Side-chain replacements in a minibinder against a DUF4252 protein

The target is a DUF4252 domain-containing protein from Bacteroidales.

Target sequence: MKIRLLFLFCLLTMLPTENRALSPRAAEKPTFTLTEGGAKVYYSFDHYAENPKMSRSFISGEMLKVASHSKLWKSSAWSISSVANRLTSVLSLHTHSMSTTKKVQEDMKKVSKIKAYELYMQTYWNDIKLIVFCHRGKGKVIEELLIFKFRSNYCSRVMQLTGKIQPEDITNIIKK

Starting binder sequence: MTIEEMVQIVIALLHQRFDVDIDKELKRYIENRLKYLVEKYGDPSEAIEEALEELFKIIKKAKQ

Here is the predicted structure of the unmutated complex.
């Protein structure tokens, strides 16, 4: 004797819309986006993965550990060399395309509207514009750092770092 | 470690050290160098270090 698992729903009533039915659960927590590389971030740059005008690199996990022990990494004044052992992922984007730079400016606008990010720093000198966003975890530990660097209309750089970043680390990351 | 993984490490380190665009031709060059160097040294870490040293010299000379 077979049990039918298909039911005829004679009851197509709207059962409770999860909407704002005066729910006391008004506060929503920010949610991660999982990138193709496996990073948990609040904004994804995966839309650049196939863009030939965007130079892209991503490193995390075991490969980041290998890179962090490189003799050349340790012997040079890298922007992230002093923090590398506390990072879980590094995404770097670089372009000299004006049209791609405009897309990066649009990304920055979207980032600025995400509640999980706070503006950490915004500065200008010469033809350089630097904007830094962060997401804080417990205490003062920064779990995600987003750096937008524009040099004129033809160059942009984005760095998205995840891990356990101290505020003191940011100065070393951005000076280079 | 695969050749592709080694290429990703080299690219990531170049991006962090220099404001350089990594196009398909440079990526192909890096891949070919790593294949040769892995065969030469029999060790991915040594191949990566030598490839980086070569590329650092080339890029530094081109900038100055």
């Amino acid at each position: 004797m077979k049990i039918r698992l298909l039911f005829l729903f004679c009851l197509l009533t709207m059962l409770p819309t999860e909407n704002r039915a005066l729910s006391p659960r008004a506060a929503e927590k920010p949610t991660f986006t999982l990138t193709e590389g496996g990073a948990k971030v609040y904004y994804s740059f995966d839309h650049y993965a196939e863009n030939p005008k965007m130079s892209r690199s991503f490193i995390s996990g075991e490969m980041l550990k290998v890179a962090s022990h490189s003799k050349l990494w340790k012997s040079s004044a890298w922007s992230i060399s002093s923090v590398a052992n506390r990072l879980t992922s590094v995404l770097s984007l670089h372009t000299h395309s004006m049209s791609t730079t405009k897309k990066v400016q649009e990304d920055m606008k979207k980032v600025s509207k995400i509640k999980a990010y706070e503006l950490y720093m915004q500065t200008y000198w010469n033809d350089i514009k630097l904007i830094v966003f962060c997401h804080r975890g417990k205490g003062k530990v920064i779990e995600e750092l987003l750096i937008f660097k524009f040099r004129s209309n033809y160059c942009s750089r984005v760095m998205q770092l995840t891990g356990k970043i101290q505020p003191e680390d940011i100065t070393n990351i951005i000076k280079k | 470690m695969t050749i592709e993984e080694m290429v990703q490490i080299v690219i990531a380190l170049l991006h962090q050290r220099f404001d350089v665009d990594i196009d398909k031709e440079l990526k192909r060059y890096i891949e070919n160098r790593l294949k040769y160097l892995v065969e030469k040294y029999g060790d991915p870490s040594e191949a990566i270090e030598e490839a980086l040293e070569e590329l650092f010299k080339i890029i530094k000379k081109a900038k100055q």

All structures and binding effects described here are computed predictions, not measurements.

Candidate 1. The predicted affinity conferred by Ala12→Leu and Gln16→Asn, both in binder helix 1, far exceeds that of the starting sequence, which has no reliable bound position. Leu12 now lies against the target's hydrophobic Ile59, Trp73 and Val90. Asn16 meets target Trp73, hydrogen-bonds to Arg157 and pairs backbone to backbone with Ala77. A nonpolar anchor beside directional bonds plausibly settles the helix, though the two contributions cannot be separated. This becomes the parent sequence.

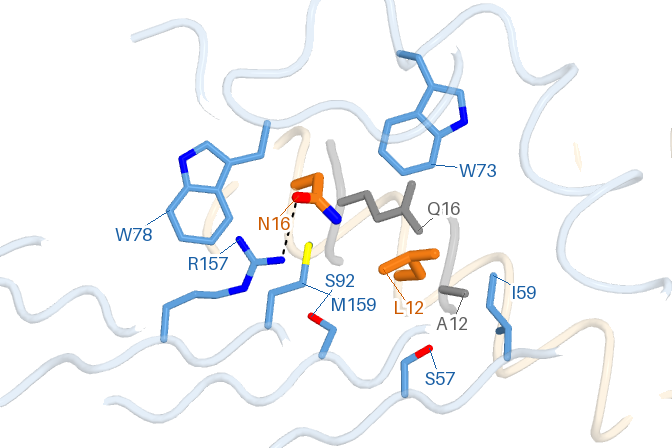
Ala12→Leu and Gln16→Asn near target Ile59, Trp73 and Arg157, with old side chains gray, new ones orange and target residues blue. Only one of the repeated predictions is pictured each time, with dashes for its possible hydrogen bonds; the description keeps to bonds found in a majority of the models.

Candidate 2. When Leu12→Tyr and the loop replacement Asp21→Glu are applied, binding should weaken sharply. Tyr12 reaches further, to target Ile80, Ser92 and Met159, but binder Met1 and Ile9 lose contacts along the target's Met63–Ala67 helix. Glu21 gives up the hydrogen bond to target His94. The bulky ring may be displacing helix 1. The parent sequence stands.

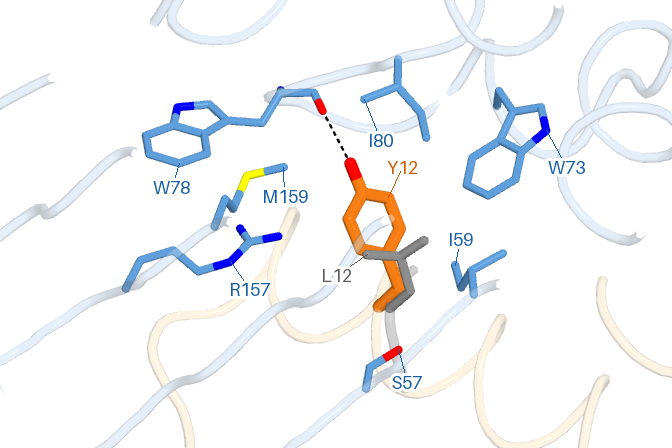
Leu12→Tyr among target Ile59, Trp73, Ile80 and Met159.

Candidate 3. Taken together, Leu13→Tyr and His15→Gln in helix 1 appear to disfavor predicted binding strongly. In the parent sequence, Leu13 rests on target Ser70 and Trp73, while His15 hydrogen-bonds to target Ser55 and Ser92. The candidate cannot be placed on the target with confidence, so no new contacts show which replacement matters. Both are dropped.

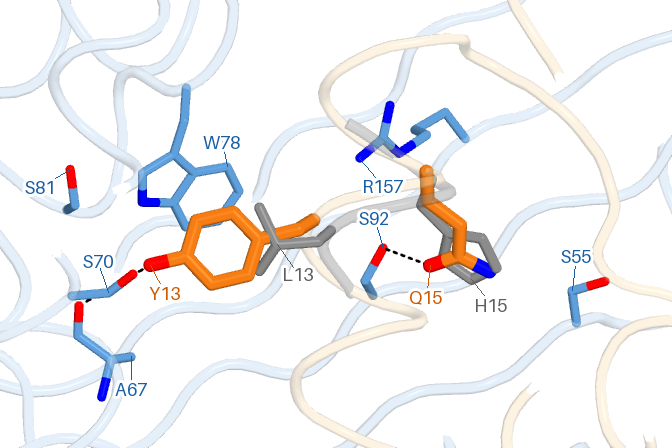
Leu13→Tyr and His15→Gln with target Ser55, Ser70 and Ser92.

Candidate 4. Against the target, the form with Glu5→Ser in helix 1 and Ile22→Leu in the loop is predicted to perform worse than the parent sequence. Ser5 still touches target Met63, and Leu22 keeps the backbone bond to target Ser55. The cost may be indirect, since binder Leu12 leaves target Val90 and binder Asp19 stops packing against target His94. Neither replacement is kept.

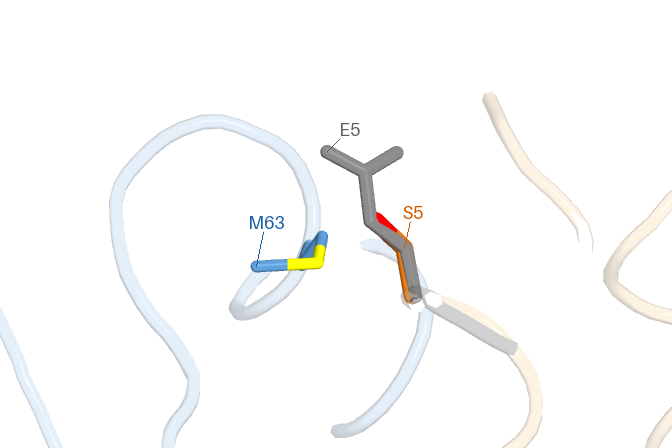
Glu5→Ser beside target Met63.

Candidate 5. Grafting Asp21→Pro and Ile22→Val onto the parent sequence improves its modelled grip on the target. Pro21 lies against target His94 and His96 without aspartate's hydrogen bonds, and Val22 retains the backbone bond to target Ser55. Binder Arg17 and Phe18 gain target Leu72, although a few contacts lapse, including that of binder Leu12 with target Val90. Proline may stiffen the loop in a useful shape, but its effect is not isolated. Both replacements join Leu12 and Asn16 in the parent sequence.

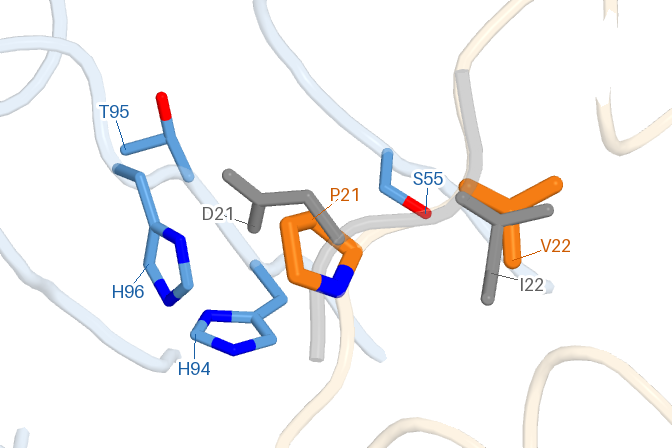
Asp21→Pro and Ile22→Val with target Ser55, His94 and His96.

Candidate 6. The computed affinity with Arg17→Lys and Phe18→Asp trails that of the parent sequence by a wide margin. At the end of helix 1, Arg17 contacts target Leu72, Ser75 and Ser76 and hydrogen-bonds to Ser75, whereas Lys17 only grazes the serines. Asp18 finds no lasting partner in place of target Leu72, probably because a short, charged side chain suits that nonpolar surface poorly. The pair is discarded.

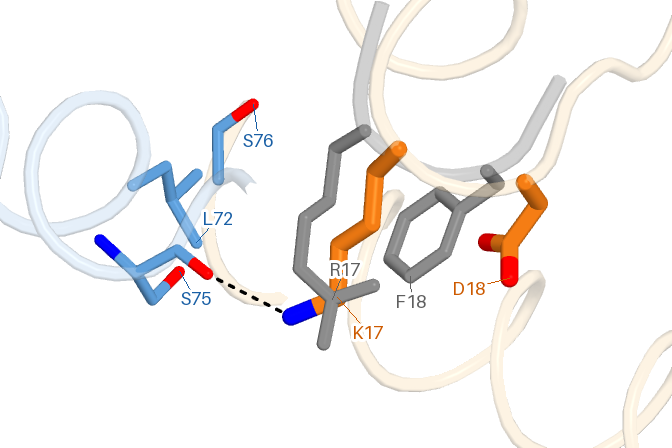
Arg17→Lys and Phe18→Asp with target Leu72, Ser75 and Ser76.

Candidate 7. With Glu5→Leu and Ile11→Leu applied to helix 1, contact with the target should weaken greatly. Leu5 keeps target Met63, but Leu11 merely brushes the target strand where Ile11 rests on Ser57. Binder Met1 also loses target Met63 and Val66. Since leucine and isoleucine differ only in branching, shape may matter at position 11. The parent sequence is retained.

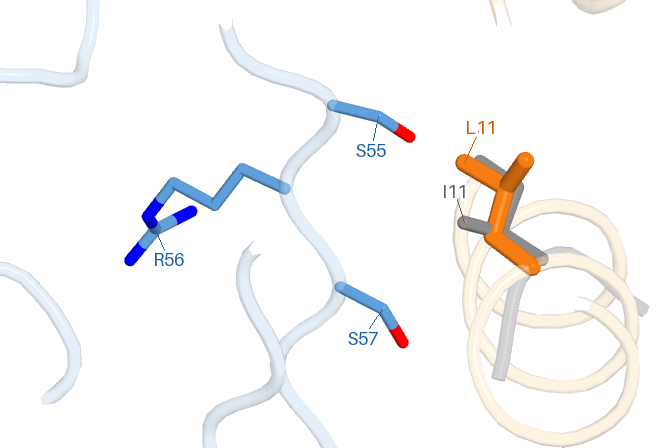
Ile11→Leu beside target Ser55, Arg56 and Ser57.

Candidate 8. As a pair, Asn16→Leu and the helix 3 replacement Glu49→Gln appear to disfavor binding in the model. Leu16 touches only target Met159, giving up Trp73, Trp78 and the bonds to Ala77 and Arg157. Gln49 exchanges a hydrogen bond with target Ser70 for contact with Leu72. The new packing seemingly fails to repay the lost polar bonds, and neither replacement goes forward.

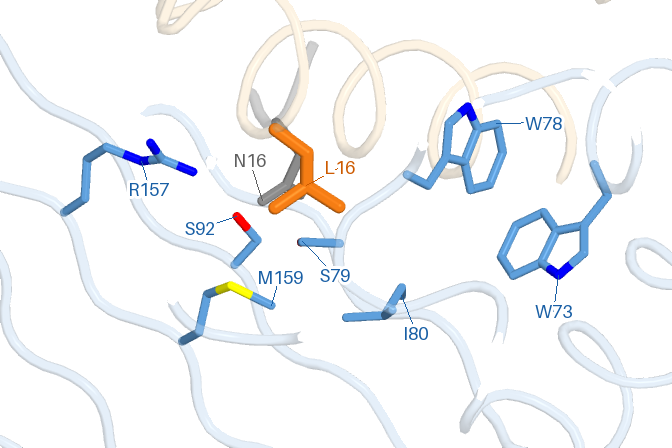
Asn16→Leu among target Trp73, Trp78, Arg157 and Met159.

Candidate 9. The form carrying Pro21→His and Glu49→Tyr is expected to bind less well than the parent sequence. His21 adds target Met54, Ser55 and a bond to the His94 backbone, while Tyr49 moves from target Ser70 to Ser75. Binder Ile9 loses target Val66 and Ala67, and binder Leu12 loses target Trp73, which may outweigh the gains in the loop. The parent sequence stays.

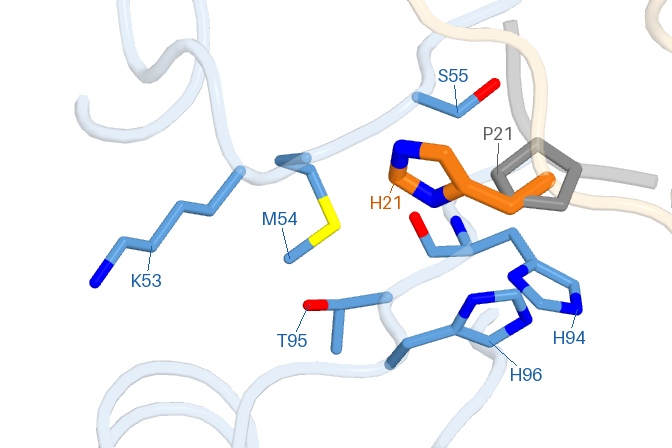
Pro21→His with target Met54, Ser55, His94 and His96.

Candidate 10. Grafting Leu12→Val and Leu13→Ile onto the parent sequence loosens its predicted grip. Val12 still reaches target Ile59 and Trp73, but Ile13 holds only target Trp73, losing Ser70 and Leu72. Binder Asn16 also loses its backbone pairing with target Ala77. Both new residues branch close to the backbone, which may suit this helical face less well than leucine does. They are set aside.

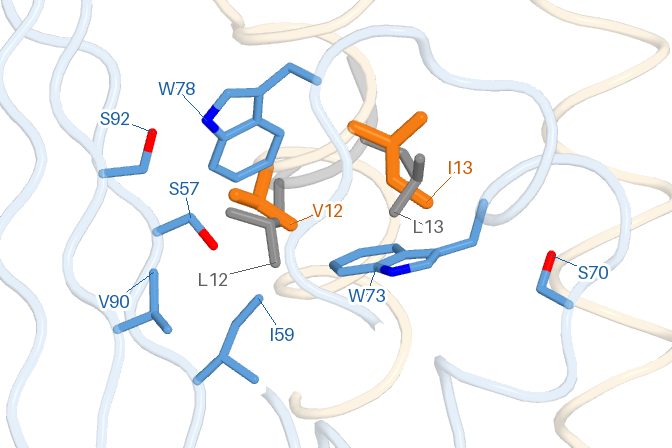
Leu12→Val and Leu13→Ile with target Ile59, Ser70 and Trp73.

Candidate 11. The modelled affinity conferred by Met1→Phe and His15→Asn falls below that of the parent sequence. At the N-terminus, Phe1 keeps target Met63 and Val66. Asn15 preserves hydrogen bonds to target Ser55 and Ser92, but its packing shrinks to His94 alone, and binder Asn16 loses its bond to target Arg157. The histidine ring likely supplies surface as well as polarity. Neither replacement is adopted.

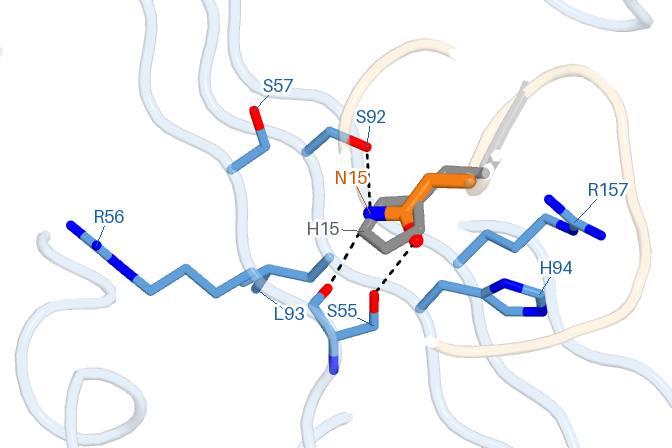
His15→Asn among target Ser55, Ser92, His94 and Arg157.

Candidate 12. When Leu12→Gly and Glu49→Phe are applied, binding should weaken severely. Gly12 makes a backbone bond to target Ser57 but has no side chain to cover Ile59 and Trp73, and glycine also tends to destabilize helices. Phe49 forfeits the hydrogen bond to target Ser70 and only skims Leu72 and Ser75. A new salt bridge from binder Asp19 to target Arg151 evidently does not compensate, so the parent sequence remains.

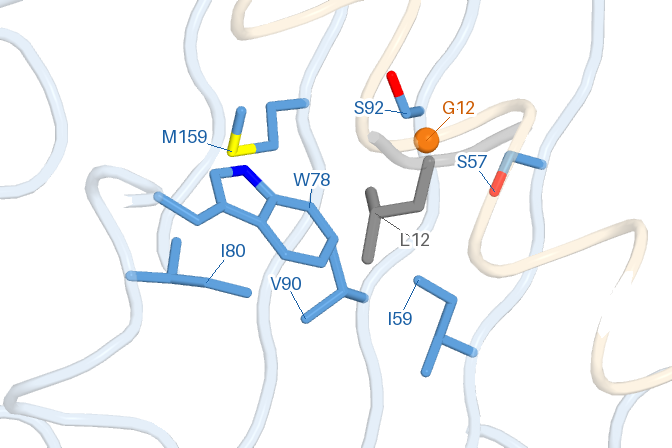
Leu12→Gly with target Ser57, Ile59 and Val90.

Candidate 13. In combination, Glu5→Ala and Leu12→Tyr appear to disfavor computed binding. Ala5 still meets target Met63. Tyr12 again extends to target Ile80, Ser92 and Met159, but this time both it and binder Asn16 lose target Trp73. Two setbacks with different partners suggest that tyrosine is too large here. The candidate is dropped.

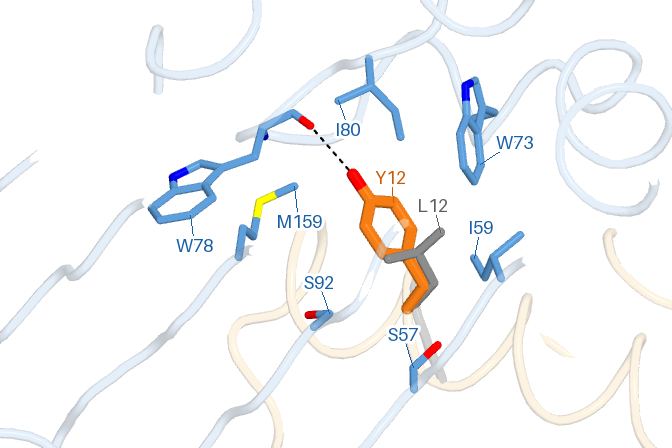
Leu12→Tyr with target Trp73, Ile80, Ser92 and Met159.

Candidate 14. Against the target, the helix 1 form with Ile9→Leu and Leu13→Val is predicted to fare worse than the parent sequence. Leu9 trades target Val66 and Ala67 for Met63 and Trp73. Val13 gives up target Ser70, Leu72 and Trp73 for a glancing contact with Ser76, perhaps for lack of reach. Binder Asn16 again loses its backbone bond with target Ala77. The parent sequence is unchanged.

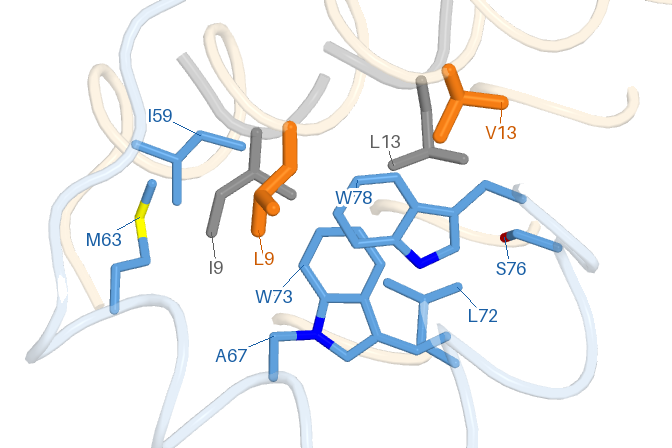
Ile9→Leu and Leu13→Val with target Met63, Ala67, Trp73 and Ser76.

Candidate 15. Adding Glu5→Leu and Gln8→Leu to helix 1 of the parent sequence loosens its modelled hold on the target. Leu5 spreads over target Ile59, Met63, Val66 and Ala67. Leu8 gains packing but lacks glutamine's hydrogen bond to the backbone of target Phe58. The binder shifts, and its Ile9 loses target Ile59 and Val66, so the added leucines may compete with existing contacts. Neither is kept.

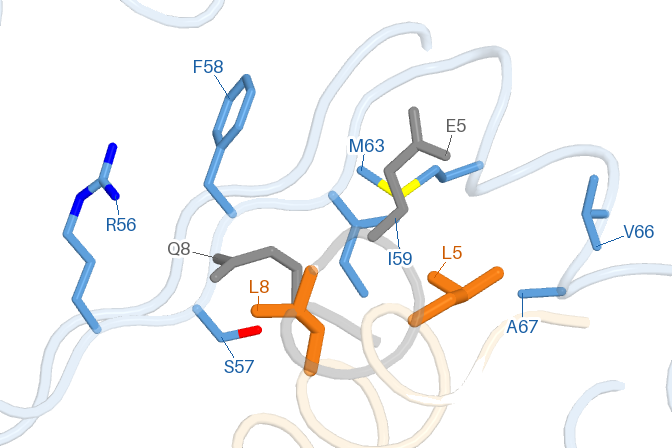
Glu5→Leu and Gln8→Leu with target Phe58, Ile59, Met63 and Val66.

Candidate 16. The expected affinity with Ile11→Val and Leu13→Asn trails that of the parent sequence. Val11 maintains contact with target Ser57, but Asn13 scarcely reaches target Leu72 and Ser76, and binder Ile9 loses target Ile59, Val66 and Ala67. A polar amide is probably a poor substitute for leucine beside target Leu72 and Trp73. The pair is not carried forward.

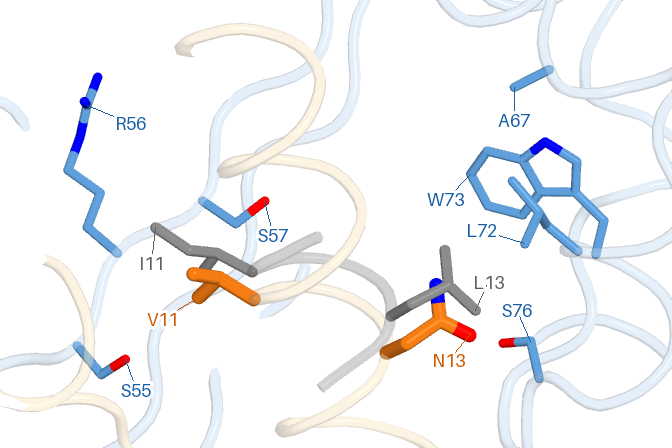
Ile11→Val and Leu13→Asn with target Ser57, Leu72, Trp73 and Ser76.

The best design overall is candidate 5, carrying Ala12→Leu, Gln16→Asn, Asp21→Pro and Ile22→Val. It is predicted to bind far better than the start, with a confidently modelled interface.

Final binder sequence: MTIEEMVQIVILLLHNRFDVPVDKELKRYIENRLKYLVEKYGDPSEAIEEALEELFKIIKKAKQ

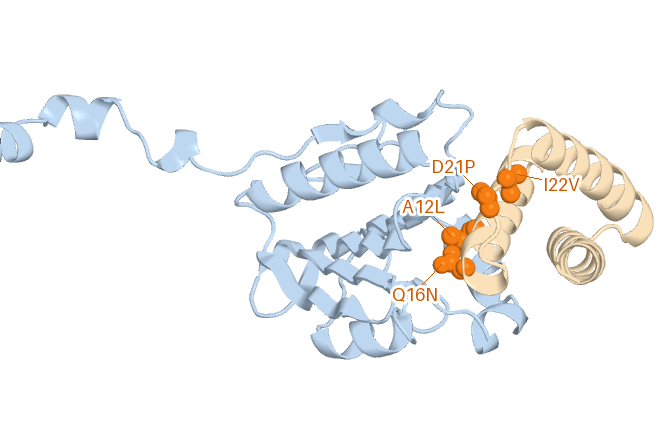
The final complex, with the target pale blue, the binder pale orange and side chains that differ from the start as orange spheres.

The predictions favor an interface carried by binder helix 1, though every replacement is tested in a pair, so single-position preferences are inferences. Its nonpolar face wants medium-sized aliphatic side chains: Ile9 against target Ile59, Val66 and Ala67, Leu12 against target Ile59 and Trp73, and Leu13 against target Leu72 and Trp73. Binder Ile11 adds packing on target Ser57, and binder Phe18 on target Leu72.

Around this core, the predictions favor polar side chains that can hydrogen-bond: binder Gln8 to the target Phe58 backbone, His15 to target Ser55 and Ser92, Asn16 to target Arg157, Arg17 to target Ser75, and Glu49 to target Ser70. In the binder loop they favor the compact Pro21 and Val22, with proline against target His94 and His96.

They disfavor tyrosine or small residues at binder position 12, aromatic, beta-branched or polar residues at 13, and exchanging hydrogen-bonding side chains at 8, 16 or 49 for hydrophobic ones. Extra contacts at one position tend not to improve predicted binding when helix 1 loses packing elsewhere.